Scientist: The residue that stands out at this site is a serine, in the Asp-Ser motif where acyl carrier proteins typically bear their phosphopantetheine arm. Our target is an acyl carrier protein from Bacteroides, and the binder is a nanobody, numbered sequentially along its chain.

Target: MTDIKEFVTEYIQREYTVPEDVDIMTLNYIEAGYIDSMAFIQFISTIEDEYDIEFEVEDIENPKLRIVGKLIDFIQAKIDEQH

Starting nanobody: QVQLQESGGGLVQAGGSLRLSCAASGGEERILLLAWFRQAPGKAREFAAGILRFFDITDYEDSVKGRFTISRDNAKNTMYLQMNSLKPEDTAVYYCAALVLKPGANERDASDYQYWGKGTQVTVSS

How do they fit together?

Colleague: Nothing here is measured: the structures are predicted, and each outcome reflects a model's assessment of the interface. That serine is the target's Ser37. The nanobody's CDR2 lies against it and the hydrophobic Ile30, Phe40 and Ile41. CDR1 reaches the target's Ile60 and the acidic Glu48 and Glu54, while CDR3 runs from Ser37 and Met38 to Asp49. Each trial alters the incumbent, the best design so far.

Scientist: What does R108N do in CDR3?

Colleague: It scores level with the starting design, which remains the incumbent. Arginine and asparagine both merely graze the target's Met38, so this side chain seems to contribute little. The binder's Leu32 loses contact with the target's Ile60, at no evident cost.

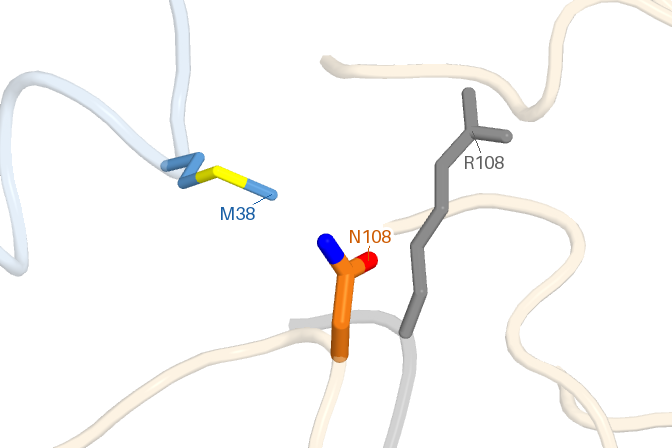
R108N beside the target's Met38, with the old side chain in gray, the new one in orange and target residues in blue. The close-ups each come from a single predicted structure, whose polar contacts are dashed; the text counts only contacts that most of the models share.

Scientist: What about F55L in CDR2 together with N106Y in CDR3?

Colleague: Predicted binding is weaker, and the pair is dropped. The binder's Phe55 rests on the target's Ile30, Phe40 and Arg66, and its Asn106 on Met38. With both replaced, the model finds no convincing way to dock the nanobody. Losing a ring or adding a bulky one could each be responsible.

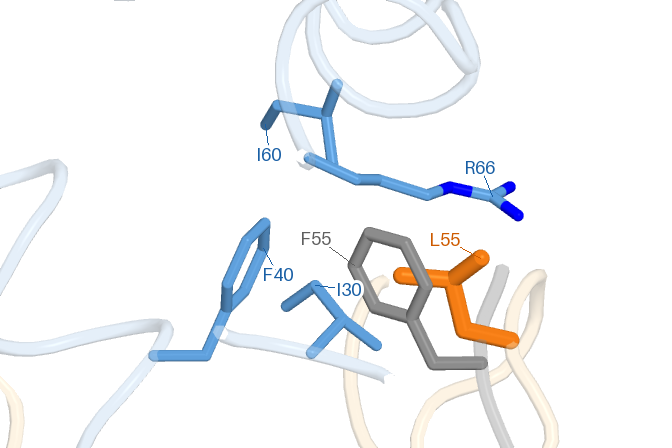
F55L with the target's Ile30, Phe40, Ile60 and Arg66.

Scientist: And I57L, in CDR2?

Colleague: That scores far above the incumbent and takes its place. Leucine keeps isoleucine's contacts with the target's Ile30, Ile35, Asp36 and Ser37, and also reaches Phe40. Next door, the backbone of the binder's Thr58 gains a hydrogen bond to Ser37. The two side chains are the same size, but leucine branches farther from the backbone, which may let the loop settle more snugly.

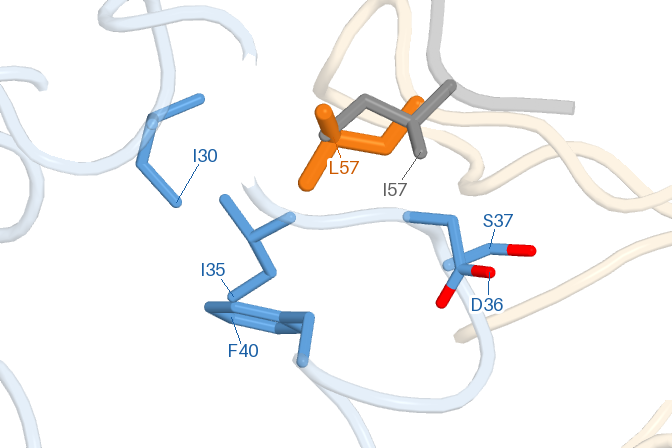
I57L among the target's Ile30, Ile35, Asp36, Ser37 and Phe40.

Scientist: How does L52F fare in the same loop?

Colleague: Predicted binding is much weaker, so Leu52 stays. Phenylalanine touches the same target residues, Ser37, Phe40 and Ile41, but the binder's Asp59 loses its backbone hydrogen bond to Ser37. I infer that the ring is too large for the space and displaces the loop.

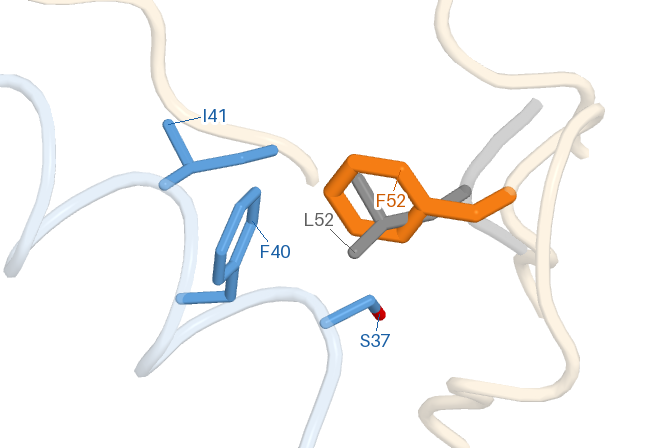
L52F against the target's Ser37, Phe40 and Ile41.

Scientist: What happens with L101F in CDR3?

Colleague: It scores below the incumbent and is set aside. In the incumbent, Leu101 leans on the target's Phe55. The ring keeps that contact and adds Ile44 and Glu48, while the backbone of the binder's Gly104 gains a hydrogen bond to the target's Ser45. The contacts don't explain the decline, and having more of them is evidently no guarantee.

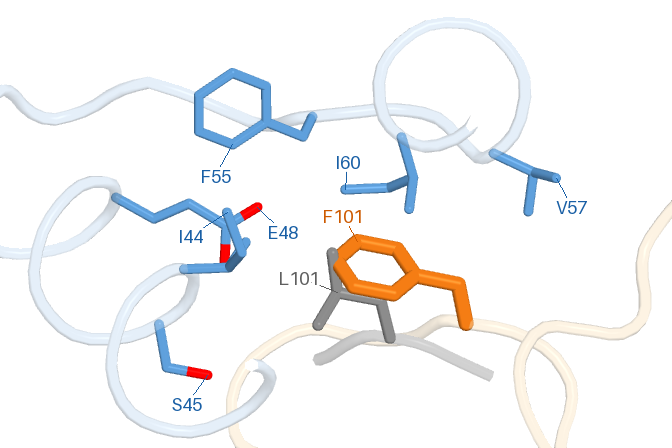
L101F with the target's Ile44, Ser45, Glu48, Phe55, Val57 and Ile60.

Scientist: What does L52Y give?

Colleague: A score far below the incumbent's. Where leucine nestles against the target's Ser37, Phe40 and Ile41, tyrosine leaves no reliable predicted arrangement. Both aromatic replacements fare badly, which suggests a size limit, and burying a hydroxyl may add to the problem. Leu52 is retained.

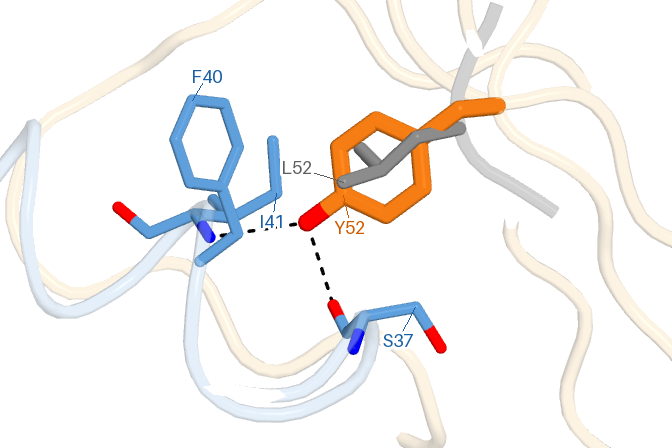
L52Y with the target's Ser37, Phe40 and Ile41.

Scientist: And L32K, in CDR1?

Colleague: Predicted binding becomes far weaker, so the change is discarded. The binder's Leu32 touches the target's Ile60, and with lysine the model cannot place the nanobody with confidence. The target is acidic overall, but this spot is hydrophobic, and a charge probably pays heavily for giving up its water there.

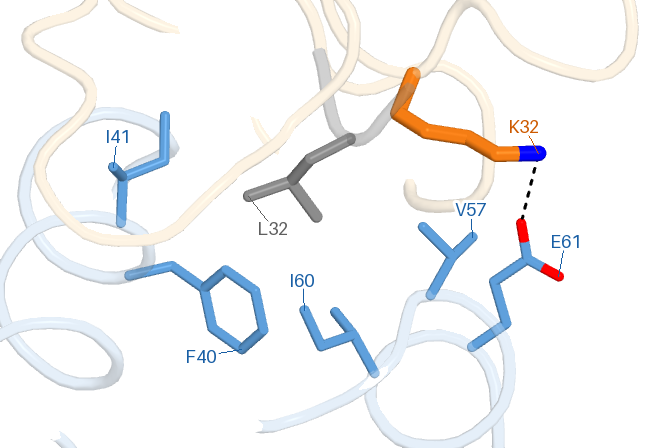
L32K near the target's Phe40, Ile41, Val57, Ile60 and Glu61.

Scientist: What comes of E107I in CDR3?

Colleague: It scores below the incumbent, and Glu107 stays. The glutamate hydrogen-bonds to the target's Ser37 and to the backbone of Met38. Isoleucine lies against both, and against Ile41, but its side chain cannot accept a hydrogen bond. The binder's Thr58 also loses a backbone bond to Ser37. Nonpolar contact seems a poor exchange for this polar network.

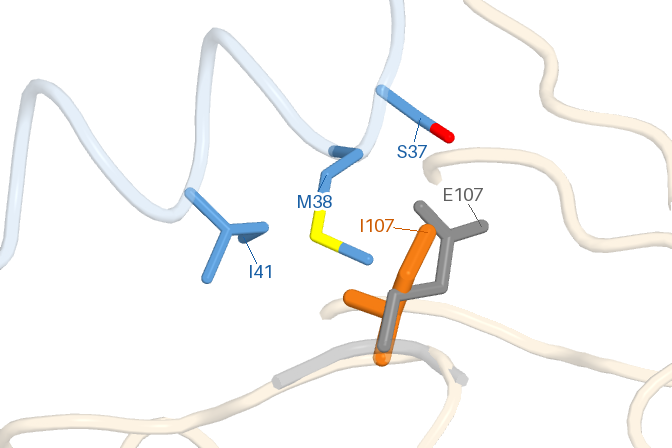
E107I beside the target's Ser37, Met38 and Ile41.

Scientist: What about T58L in CDR2?

Colleague: Predicted binding is weaker, so threonine remains. The binder's Thr58 uses its backbone to hydrogen-bond with the target's Ser37, including that residue's own backbone. Leucine only brushes Asp36 and Ser37. Since the lost bonds belong to the main chain, the effect is probably indirect: threonine may help hold this stretch in the shape that presents them.

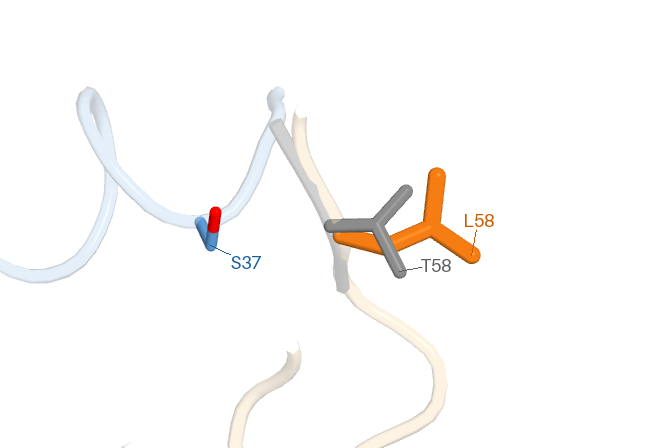
T58L next to the target's Ser37.

Scientist: And F54L with F55I, both in CDR2?

Colleague: Together they score below the incumbent, and neither is kept. At binder position 54, leucine trades the target's Val57 for Ile60, keeping the Glu61 contact and the backbone hydrogen bond to Arg66. At 55, isoleucine still touches Ile30, Phe40 and Ile60 but no longer Arg66. Flat rings may cover this surface better, though the cost can't be assigned to either change.

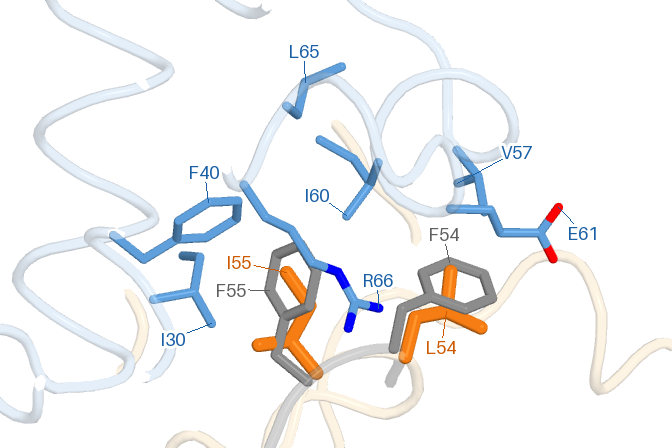
F54L and F55I with the target's Ile30, Phe40, Val57, Ile60, Glu61, Leu65 and Arg66.

Scientist: What does P103R do in CDR3?

Colleague: Predicted binding is stronger, and this becomes the incumbent, with Leu57 still in place. The proline has no consistent contact with the target. Arginine forms salt bridges with the target's Asp49 and Asp52, lies along Glu48 and Asp49, and hydrogen-bonds to the backbones of Glu48 and Ile53. A long, positive side chain plausibly suits this acidic edge. The binder's Leu101 also picks up the target's Val57, and its Gly104 gains a backbone bond to Ser45.

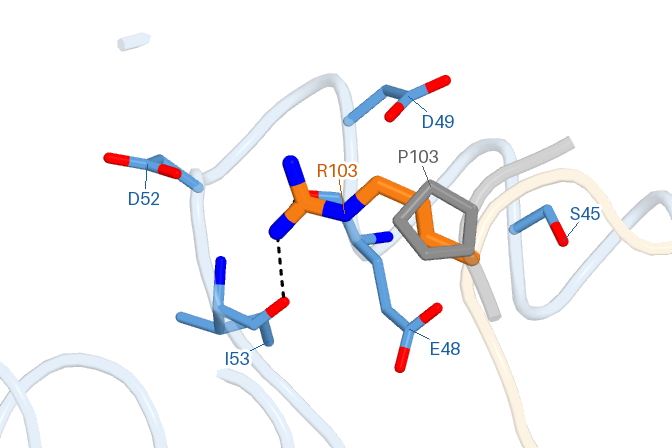
P103R with the target's Ser45, Glu48, Asp49, Asp52 and Ile53.

Scientist: How does E107I fare on this new incumbent?

Colleague: It scores below this one too, so glutamate stays. Isoleucine again swaps hydrogen bonds with the target's Ser37 and Met38 for packing on those residues and Ile41. This time the binder's Thr58 and Asp59 both lose backbone bonds to Ser37. The repeat suggests that Glu107 helps organize the whole network around the serine.

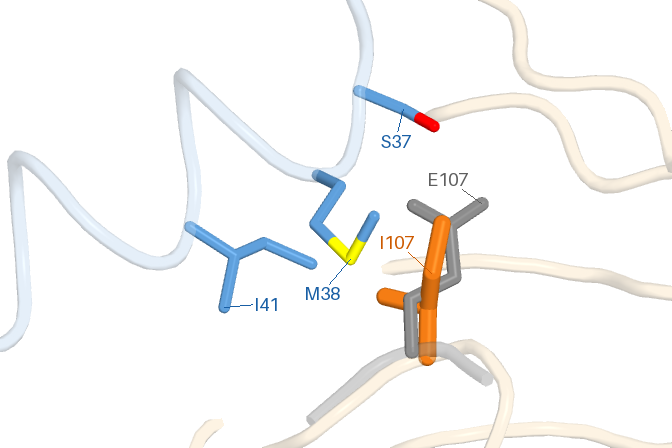
E107I with the target's Ser37, Met38 and Ile41.

Scientist: And G50R, at the base of CDR2?

Colleague: Predicted binding is much weaker, and the incumbent stands. The binder's Gly50 makes only glancing contact with the target's Ser37, and arginine there leaves no credible docked structure. There may be no room for so long a side chain, or it may disturb the nanobody's own packing.

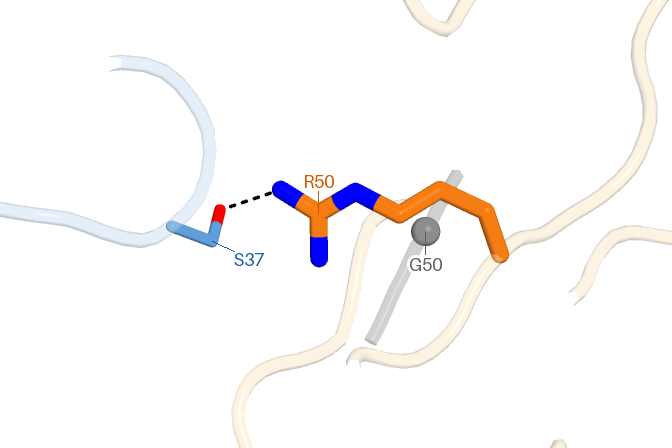
G50R near the target's Ser37.

Scientist: What about L32V in CDR1 with F54E in CDR2?

Colleague: The pair scores far below the incumbent and is dropped. The shorter Val32 keeps the target's Ile41 but loses Ile60. The binder's Glu54 gives up the ring's contacts with Val57 and Ile60 and puts a negative charge near the target's Glu61. The binder's Arg30 gains a contact with Val57. Repulsion and lost hydrophobic packing are both plausible causes, and this trial can't separate them.

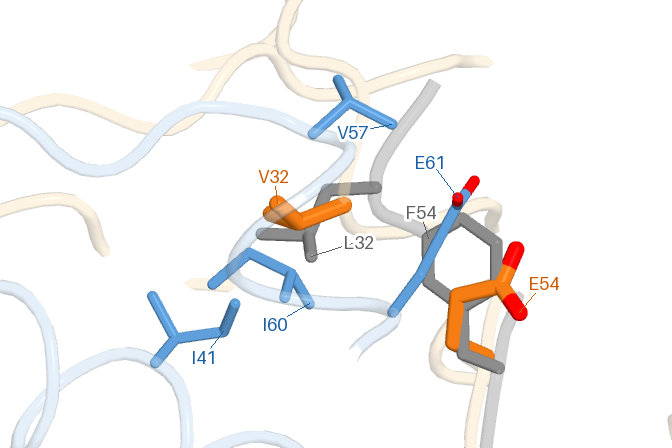
L32V and F54E with the target's Ile41, Val57, Ile60 and Glu61.

Scientist: What does G104N give in CDR3?

Colleague: Predicted binding is essentially unchanged, so the incumbent keeps glycine. Asparagine makes the same backbone hydrogen bond to the target's Ser45 and adds nothing through its side chain, while the binder's Leu101 slips off the target's Phe55. The position seems to have room for more than glycine.

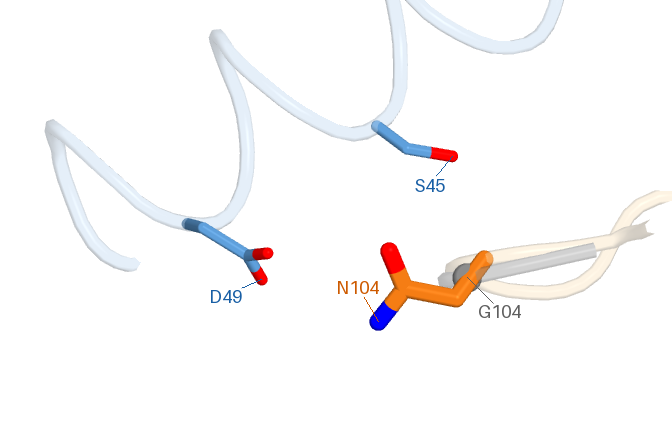
G104N with the target's Ser45 and Asp49.

Scientist: And F55Y in CDR2 with G104H in CDR3?

Colleague: That scores above the incumbent, and both changes carry forward. The binder's Tyr55 keeps the ring's contacts with the target's Ile30, Phe40, Ile60 and Arg66, and adds a hydrogen bond to the backbone of Ile60, as its hydroxyl allows. His104 keeps the backbone bond to the target's Ser45, rests against that residue and hydrogen-bonds to Asp49. Elsewhere, the binder's Arg30 gains a salt bridge with Glu56, and its Leu101 leaves the target's Phe55. Each change adds a polar contact while preserving the old ones, so either or both could account for the gain.

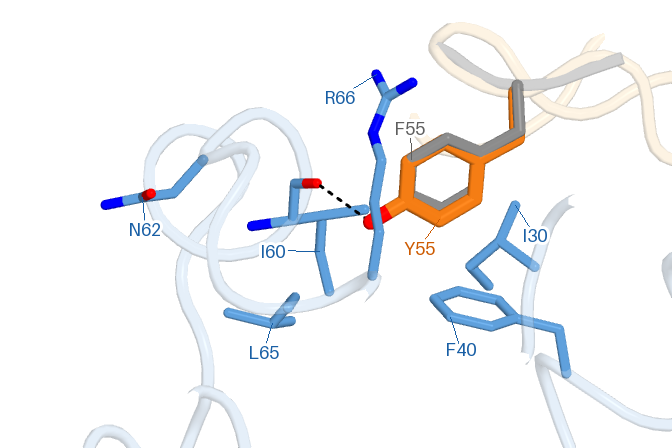
F55Y among the target's Ile30, Phe40, Ile60, Asn62, Leu65 and Arg66.

Scientist: What happens with R30M in CDR1 and F54Y in CDR2?

Colleague: Predicted binding is weaker, and neither is adopted. The binder's Arg30 pairs with the target's Glu56 and lies on Val57, whereas methionine only skims Val57. Tyr54 preserves phenylalanine's contacts and adds a hydrogen bond to the target's Glu61. The binder's Leu101 regains the target's Phe55, but its Leu32 loses Ile41. The missing salt bridge is a reasonable suspect, though neither change is tested alone.

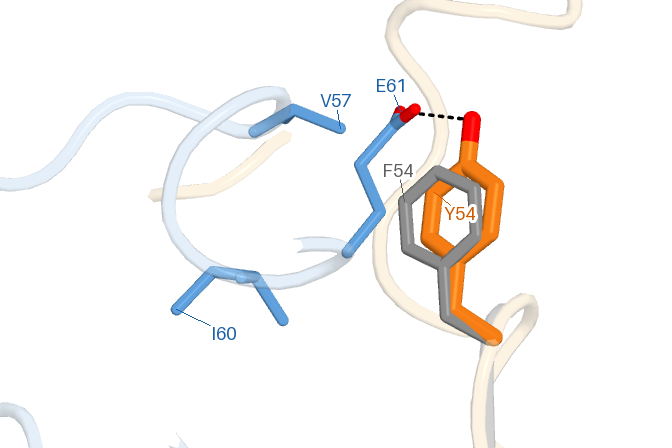
F54Y with the target's Val57, Ile60 and Glu61.

Scientist: Which design comes out best overall?

Colleague: The one carrying I57L, P103R, F55Y and G104H. It scores far above the starting nanobody, and its interface is predicted with confidence.

Final nanobody: QVQLQESGGGLVQAGGSLRLSCAASGGEERILLLAWFRQAPGKAREFAAGILRFYDLTDYEDSVKGRFTISRDNAKNTMYLQMNSLKPEDTAVYYCAALVLKRHANERDASDYQYWGKGTQVTVSS

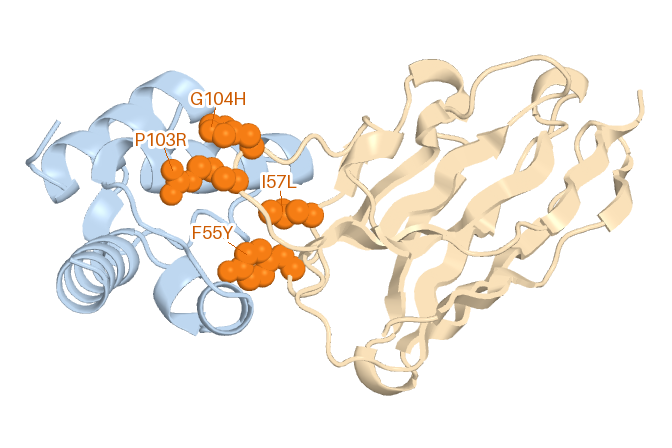
The final complex, with the target in pale blue, the binder in pale orange and the side chains that differ from the start as orange spheres.

Scientist: So what does this target want from a binder?

Colleague: The predictions favor a closely fitted hydrophobic center with polar contacts around it. Against the target's Phe40 and its neighboring isoleucines, they favor leucines at binder positions 52 and 57, with Leu32 alongside. The best design also has Phe54 and Tyr55 covering the target's Val57, Ile60, Glu61 and Arg66, although those rings are only ever varied alongside other changes.

Around the target's Ser37, they favor the hydrogen bonds from the binder's Glu107 and the backbones of its Thr58 and Asp59. At the acidic edge they favor arginine at binder position 103, near the target's Asp49. His104 and Arg30 also find acidic partners, with less certain individual value.

They disfavor aromatic rings at binder positions 52 and 101, arginine in place of Gly50, lysine at 32, and hydrophobic replacements for Thr58 or Glu107. An acid at 54, facing the target's Glu61, is probably best avoided too.